Designing an antibody Fv against Borrelia duttonii ribonuclease P protein

The target is the ribonuclease P protein component of Borrelia duttonii: MKKRNINIKSRLEIQELFKKGQFVKIEGINIFYRFTSLAISRILITFPRVFKGAVKRNRVRRVFKECFREYFTLLKDGCADFIFVVYPQKANINYHEVKTILKNMIVYVIKRKV

The starting Fv, numbered sequentially along each chain, is: VH: QVQLQESGPGLVKPSETLSLTCTVSGFSISSSSIHWVRQAPGKGLEWLGVIYSSGSTEYNTPFTSRLTISVDTSKNQFSLKLSSVTAADTAVYYCARADYDAFAHWGQGTLVTVSS VL: EIVLTQSPDFQSVTPKEKVTITCRASQSVINQLHWYQQKPDQSPKLLIKHTDQLESGIPSRFSGSGSGTDFTLTINSLEAEDAATYYCQQSFGEPFTFGQGTKLEIK

A model of the two together, with the target as the first chain:
Amino acid sequence: MKKRNINIKSRLEIQELFKKGQFVKIEGINIFYRFTSLAISRILITFPRVFKGAVKRNRVRRVFKECFREYFTLLKDGCADFIFVVYPQKANINYHEVKTILKNMIVYVIKRKV
Amino acid sequence: QVQLQESGPGLVKPSETLSLTCTVSGFSISSSSIHWVRQAPGKGLEWLGVIYSSGSTEYNTPFTSRLTISVDTSKNQFSLKLSSVTAADTAVYYCARADYDAFAHWGQGTLVTVSS
Amino acid sequence: EIVLTQSPDFQSVTPKEKVTITCRASQSVINQLHWYQQKPDQSPKLLIKHTDQLESGIPSRFSGSGSGTDFTLTINSLEAEDAATYYCQQSFGEPFTFGQGTKLEIK
Repeated sequence: MKKRNINIKSRLEIQELFKKGQFVKIEGINIFYRFTSLAISRILITFPRVFKGAVKRNRVRRVFKECFREYFTLLKDGCADFIFVVYPQKANINYHEVKTILKNMIVYVIKRKV
Repeated sequence: QVQLQESGPGLVKPSETLSLTCTVSGFSISSSSIHWVRQAPGKGLEWLGVIYSSGSTEYNTPFTSRLTISVDTSKNQFSLKLSSVTAADTAVYYCARADYDAFAHWGQGTLVTVSS
Repeated sequence: EIVLTQSPDFQSVTPKEKVTITCRASQSVINQLHWYQQKPDQSPKLLIKHTDQLESGIPSRFSGSGSGTDFTLTINSLEAEDAATYYCQQSFGEPFTFGQGTKLEIK
């Protein structure tokens, strides 16, 4: 079974999302988002320069992506792009914590949908 | 009903440890972050730190060596400990629950005086 | 650290007049700016969250505006009960920070 590519890849789309997207902070994670007309919701997990260690960064990316694929279906009315900015103190974030963040994010985003 | 209530000794001697408890009800500890804020008499509000639902903590820079924030989920209690206090630590101490990142619910505050 | 500077520090105002309080951030906080009211011997009370969202139970005479670094709290027709100290607070960056406060008094 093929998994859909949920990554935001365009530098222009990433720049536009940072510049024009909406913002929420949940549990110390900074989240930029924007509703889109795409067929799926997409994500980017990014880190400030002080977050050292590629292994730690890649672990965080995997946990967020796995959780996001599970929770993506709860955003039933339309699609959005999300950027998660993860600081070094969250390097050991686990699957349960990310699920809590995503659940709270979906509630926030749905409540504010125009 | 979301409720927060601070408690602890009102008087602490210099060089000792200030220890406060925030007892909470009306929300799930596992999904909430608790912040501590203080206000010296006649002064403004100062953010001390947070404990996130994950148990991770973040402290304001001047307090990183002296401050500990913790939780006891079995008692619905959050704790603040500030070591090596001086008269400059005399303040009203508040605990607050963030609705995402805005402080929608506050305790009543408790005055702690640091004096011999 | 993101410094918030309020203006004015103090204002004496006639009832029914419009009051404007500003908050300037040392760097962009996007829309992560909140306003609190504090009366003597009371806990702070959230008025406005995320720049312009009125908290439930707060009178509609209160409103917020701004973005980035410049923010305003407006009380459209001052009531006697609005005599209090007002604080802005940012949550974009840790540590969270408060402005120094603006005290409003009734003439």

All the structures and binding outcomes here come from computation, not from measurement.

1. We begin with heavy S32R/Y52N/S54R, and computed binding goes down sharply. In the parent sequence, heavy Tyr52 of CDR-H2 rests against target Glu27 and Gly28, heavy Ser54 meets target Glu97, and heavy Ser32 grazes target Glu27. Arginines might seem suited to those glutamates, but the new design has no reliable pose. Their bulk or the missing ring could be responsible.

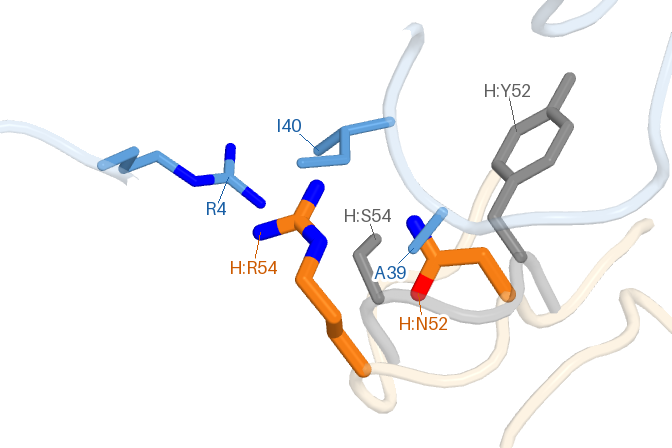
Heavy S54R and Y52N, with the old binder overlaid on the new pose, show old side chains in gray, new ones in orange, and target Arg4, Ala39 and Ile40 in blue. Dashes in these pictures mark polar contacts in a single prediction; the text follows the consensus of the predictions, so the two can differ.

2. Heavy S54H with light S91Q gives a large predicted loss. Both replacements enlarge a serine, one against target Glu97 and the other, in CDR-L3, just within reach of target Lys25. The Fv can no longer be placed with confidence, so crowding is only a guess.

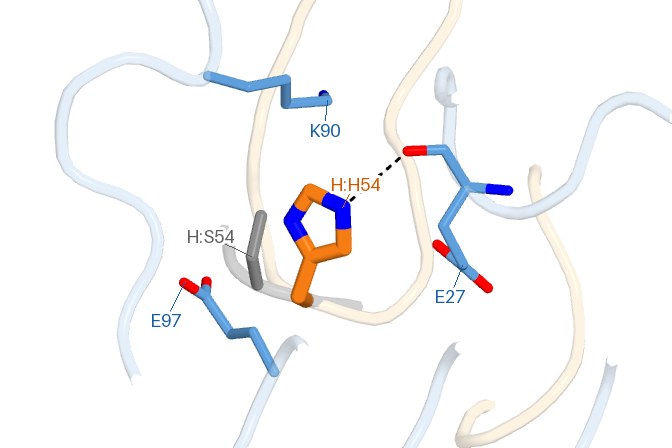
Heavy S54H appears with target Glu27, Lys90 and Glu97.

3. Next is heavy S33R/Y100H, for which computed binding falls steeply. Heavy Tyr100 of CDR-H3 lies against target Ile26, Asn104 and Tyr108 and hydrogen-bonds to the Asn104 backbone, while heavy Ser33 skims target Glu27. Histidine offers less hydrophobic surface and arginine needs more room, but without a trustworthy pose we cannot say which matters.

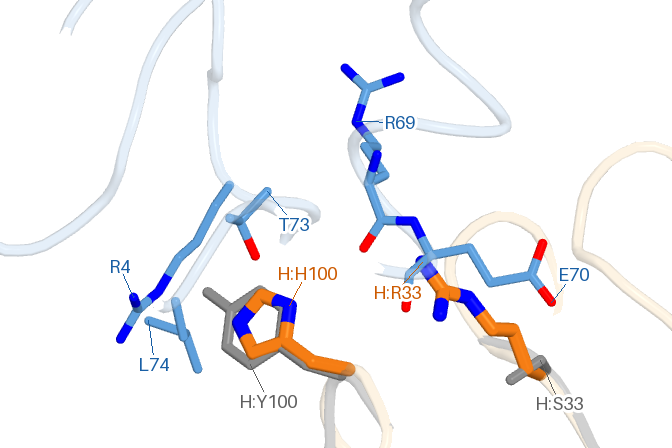
Heavy Y100H and S33R are drawn with target Arg69, Glu70 and Leu74, the old binder superimposed on the new pose.

4. Pairing heavy Y52E with light Q53W brings a large predicted loss. Light Gln53 of CDR-L2 only brushes target Arg112 in the parent sequence, and the new pose is uncertain. Heavy Glu52 would put negative charge beside target Glu27, and this design shares the removal of heavy Tyr52 with design 1. That suggests the ring matters, although neither design isolates it.

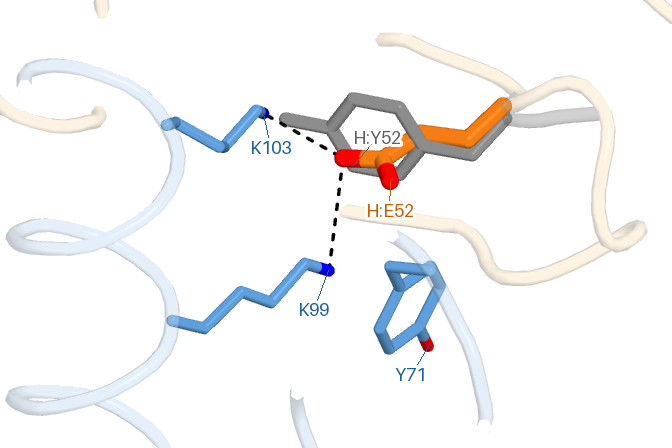
Heavy Y52E is shown with target Tyr71, Lys99 and Lys103, the old binder overlaid on the new pose.

5. With light N31D/F96Y, computed binding is essentially unchanged. Light Tyr96 in CDR-L3 leans on target Lys25 as the phenylalanine does, and light Asp31 gives up a faint contact with target Phe23. Heavy Ser54 gains contacts with target Glu27 and Thr100, perhaps offsetting heavy-chain hydrogen bonds lost at target Gln89 and Asn104. The starting Fv is still the parent sequence.

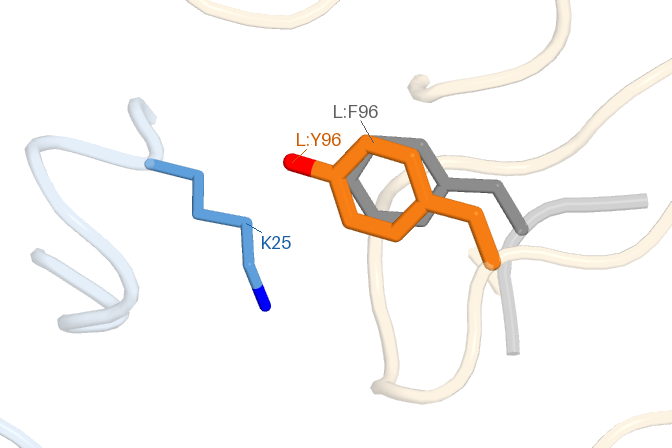
Light F96Y is seen beside target Lys25.

6. Light I30Q/F96Y produces a predicted gain and becomes the parent sequence. In CDR-L1, light Gln30 covers target Phe23 and Phe32 just as isoleucine does, while light Tyr96 now only grazes target Lys25. Glutamine can lay its methylenes against aromatic rings and leave its amide in water. Still, the contacts do not explain the gain, and neither replacement is tested alone.

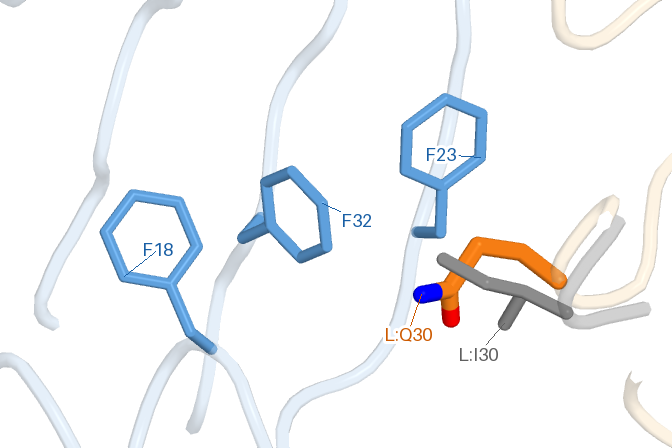
Light I30Q is shown with target Phe18, Phe23 and Phe32.

7. Now take light N31Y/F92I: computed binding goes down a long way. Light Phe92 in CDR-L3 sits against target Phe23. Isoleucine makes backbone hydrogen bonds to target Lys25 and Asn30 but loses that packing. Light Gln30 also leaves target Phe23, and light Tyr31 finds no lasting partner. Uncovering the target's ring plausibly costs more than a new salt bridge from heavy Glu58 to target Lys90 repays.

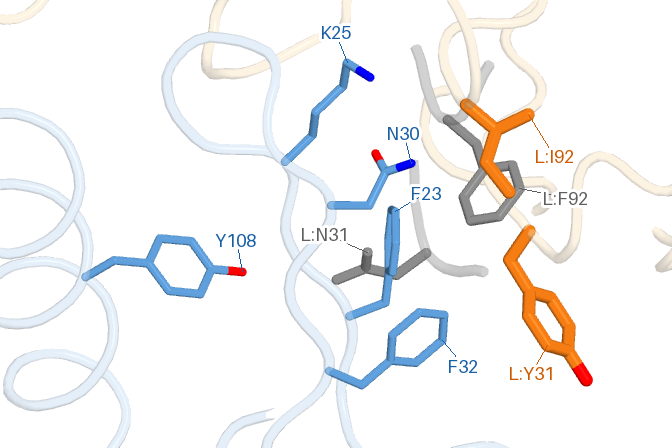
Light F92I and N31Y appear with target Phe23, Lys25, Asn30 and Phe32.

8. For light E55Q/E94L, the result is a predicted loss. Light position 55, in CDR-L2, makes no steady contact either way. Light Glu94 lightly touches target Lys25 and Gly28, and leucine does not. Removing negative charge near a lysine may hurt. Heavy Tyr100 also loses its bond to target Asn104, though heavy Ser54 gains one to target Glu27.

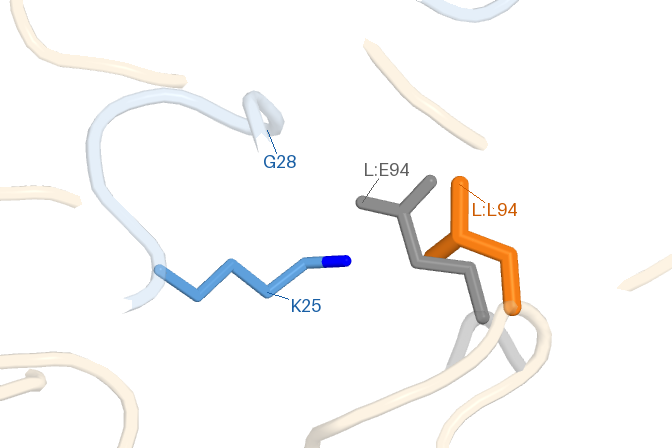
Light E94L is drawn with target Lys25 and Gly28.

9. Heavy Y100V with the reversion light Q30I leaves computed binding about level, and neither is kept. Heavy Val100 still reaches target Tyr108 but lets go of Ile26 and Asn104, while light Ile30 stays on target Phe23 and Phe32. New contacts from heavy Ser53 to target Asn104, and from heavy Ser54 to target Glu27 and Thr100, may compensate for the smaller side chain.

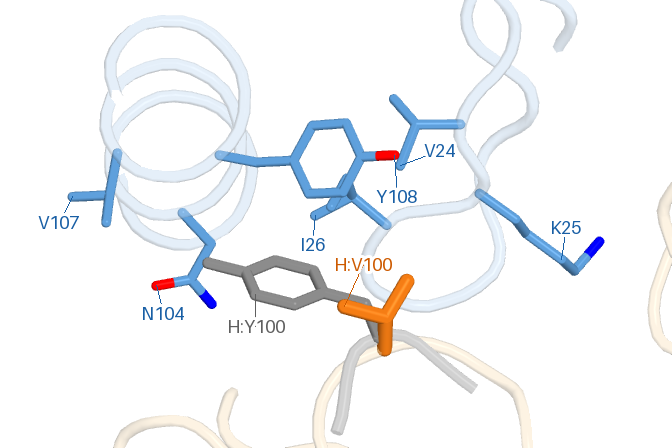
Heavy Y100V is shown among target Ile26, Asn104, Val107 and Tyr108.

10. Under heavy E58A/D101N, computed binding goes up slightly, and both replacements join the parent sequence. Heavy Asp101 in CDR-H3 hardly reaches target Lys25 and Ile26, whereas asparagine packs against that lysine and hydrogen-bonds to its backbone. An amide can donate a hydrogen bond where a carboxylate cannot, which may help. Against that, heavy Ala58 gives up most of the contact with target Gln89, and heavy Tyr100 loses its bond to target Asn104.

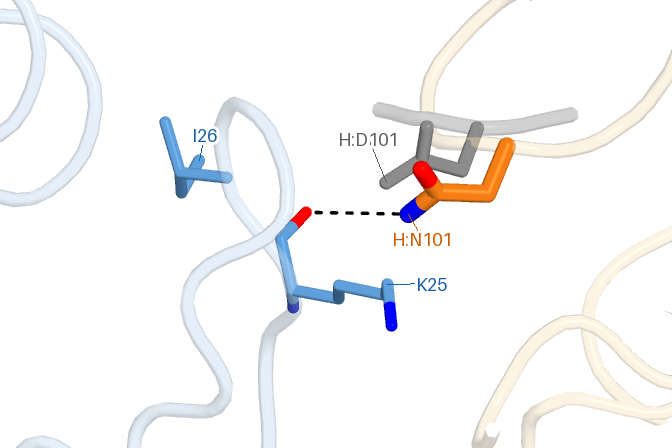
Heavy D101N appears beside target Lys25 and Ile26.

11. Heavy S53T plus light D52N makes no appreciable predicted difference. Heavy Thr53 retains the hydroxyl and the hydrogen bonds to target Glu27 and adds some packing, while light position 52 has no steady target contact. The heavy chain gains contacts at target Glu97 and Gln89, but heavy Tyr100 slips off target Ile26. The parent sequence stands.

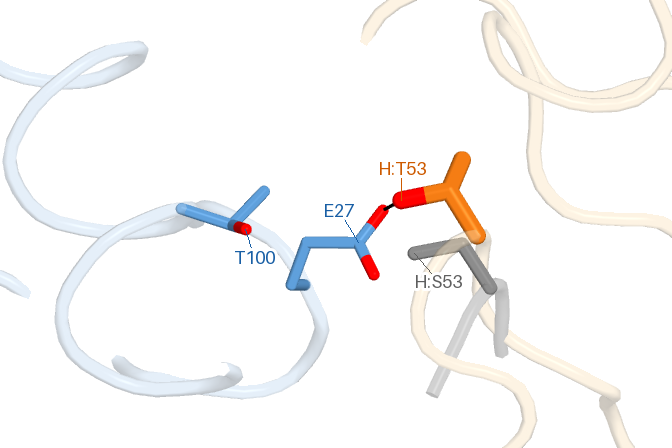
Heavy S53T is drawn with target Glu27 and Thr100.

12. The threonine returns in heavy I34V/S53T, and computed binding holds steady. Heavy position 34, in CDR-H1, does not engage the target with either side chain. The contacts shift as in design 11, with an added backbone hydrogen bond from heavy Tyr59 to target Gln89. Threonine thus looks tolerated without being an advantage, and neither replacement is retained.

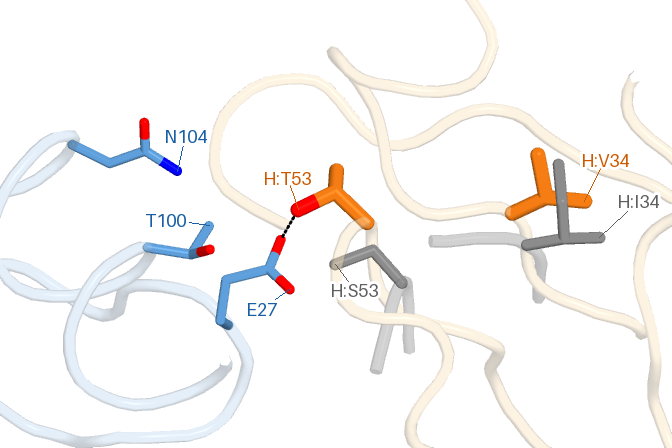
Heavy S53T and I34V are shown with target Glu27, Thr100 and Asn104.

13. Light N31D/L33V/P95D yields a predicted gain, and all three enter the parent sequence. Light Asp31 skims target Phe23 as asparagine does, and light positions 33 and 95 make no steady target contact. Elsewhere, the backbones of light Ser91 and Gly93 now hydrogen-bond to target Lys25, and that of heavy Tyr59 to target Gln89, while heavy Ser53 loses its backbone bond to target Glu27. Removing proline may let CDR-L3 settle around the lysine, but the credit belongs to the group.

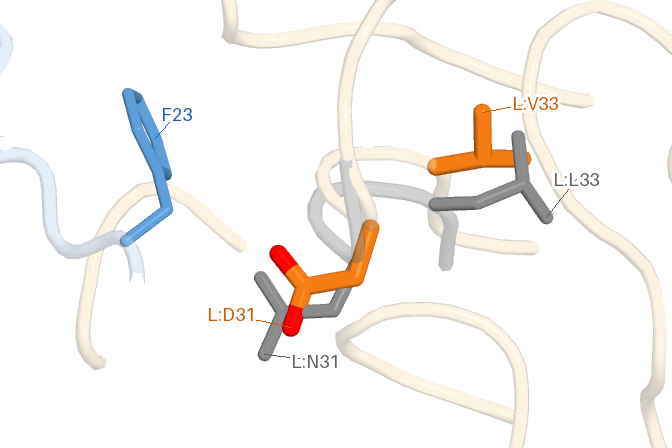
Light N31D and L33V appear with target Phe23.

14. Combining heavy S56T with light G93L sends computed binding far down. Heavy Ser56 hydrogen-bonds to target Lys90, whereas threonine turns to target Glu97. Light Leu93 reaches target Tyr87 but forfeits glycine's backbone bond to target Lys25. Contacts with target Gly28, Asn30 and Gln89 also go, despite a new salt bridge from light Glu94 to target Lys25. Glycine may permit a loop shape that leucine resists, though either replacement could be responsible.

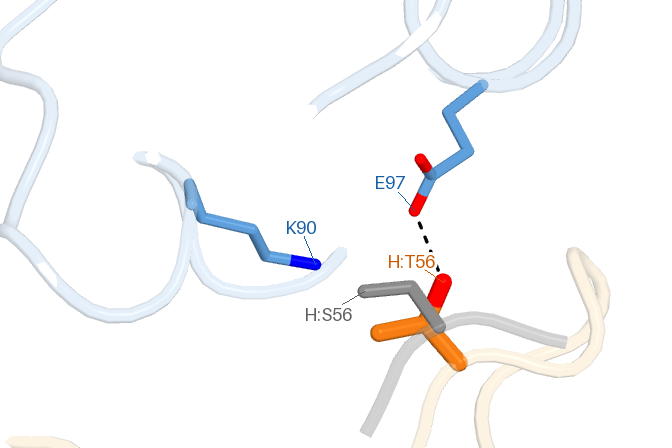
Heavy S56T is seen with target Lys90 and Glu97.

15. Heavy A58H/Y59R registers neither a predicted gain nor a loss, and is set aside. In CDR-H2, heavy His58 restores packing against target Gln89, and heavy Arg59 keeps the backbone hydrogen bond to it, a bond that need not depend on the side chain. Light Gln30 meanwhile loses contact with target Phe32, possibly cancelling any benefit.

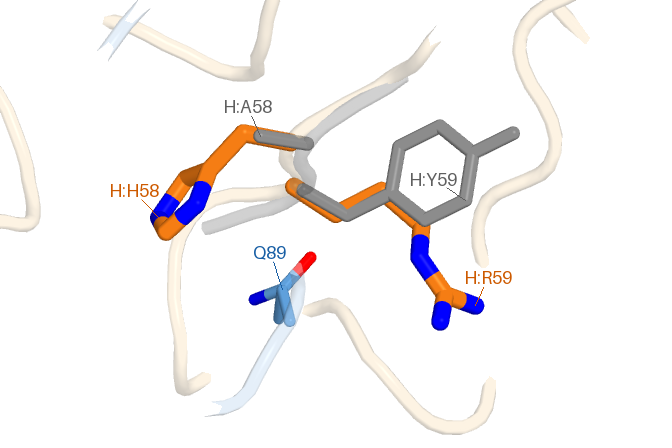
Heavy Y59R and A58H are drawn with target Gln89.

The best overall is design 13, with computed binding far above that of the starting Fv. It carries heavy E58A/D101N and light I30Q/N31D/L33V/P95D/F96Y: VH: QVQLQESGPGLVKPSETLSLTCTVSGFSISSSSIHWVRQAPGKGLEWLGVIYSSGSTAYNTPFTSRLTISVDTSKNQFSLKLSSVTAADTAVYYCARADYNAFAHWGQGTLVTVSS VL: EIVLTQSPDFQSVTPKEKVTITCRASQSVQDQVHWYQQKPDQSPKLLIKHTDQLESGIPSRFSGSGSGTDFTLTINSLEAEDAATYYCQQSFGEDYTFGQGTKLEIK

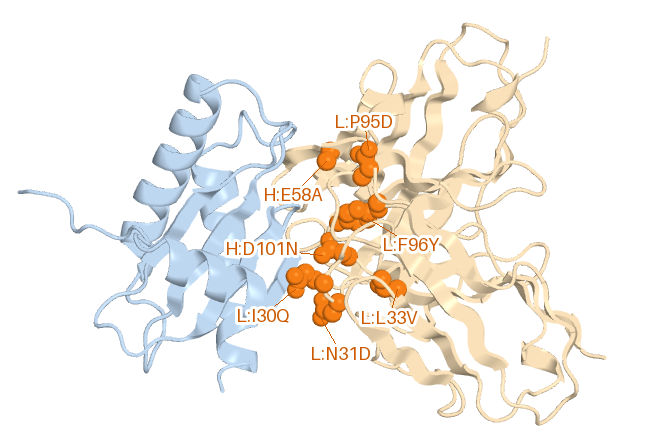
The final complex shows the target in pale blue, the binder in pale orange, and the side chains that differ from the start as orange spheres.

So what does this target want? The predictions favor a binder that grips the stretch from target Phe23 to Gly28. Target Phe23 is best covered by an aromatic ring at light 92, supported by light Gln30 and Gln32. Target Lys25 is held by the backbone of light residues 91 to 93 and by a neutral amide at heavy 101. The favored CDR-L3 has glycine at light 93, glutamate at 94 and aspartate in place of proline at 95.

On the heavy chain, the predictions favor tyrosine at 52 against target Glu27 and Gly28, small hydroxyl side chains at 53 and 54 for target Glu27, and serine at 56 for target Lys90. Heavy 100 appears to need a hydrophobic surface against target Tyr108, from tyrosine or valine, while heavy 58 and 59 are more permissive.

The predictions argue against removing the rings at heavy 52 and light 92, or putting bulky residues at heavy 32, 33 and 54 or light 91 and 93, even where an opposite charge lies nearby. Since every design changes several residues, each of these preferences remains an inference.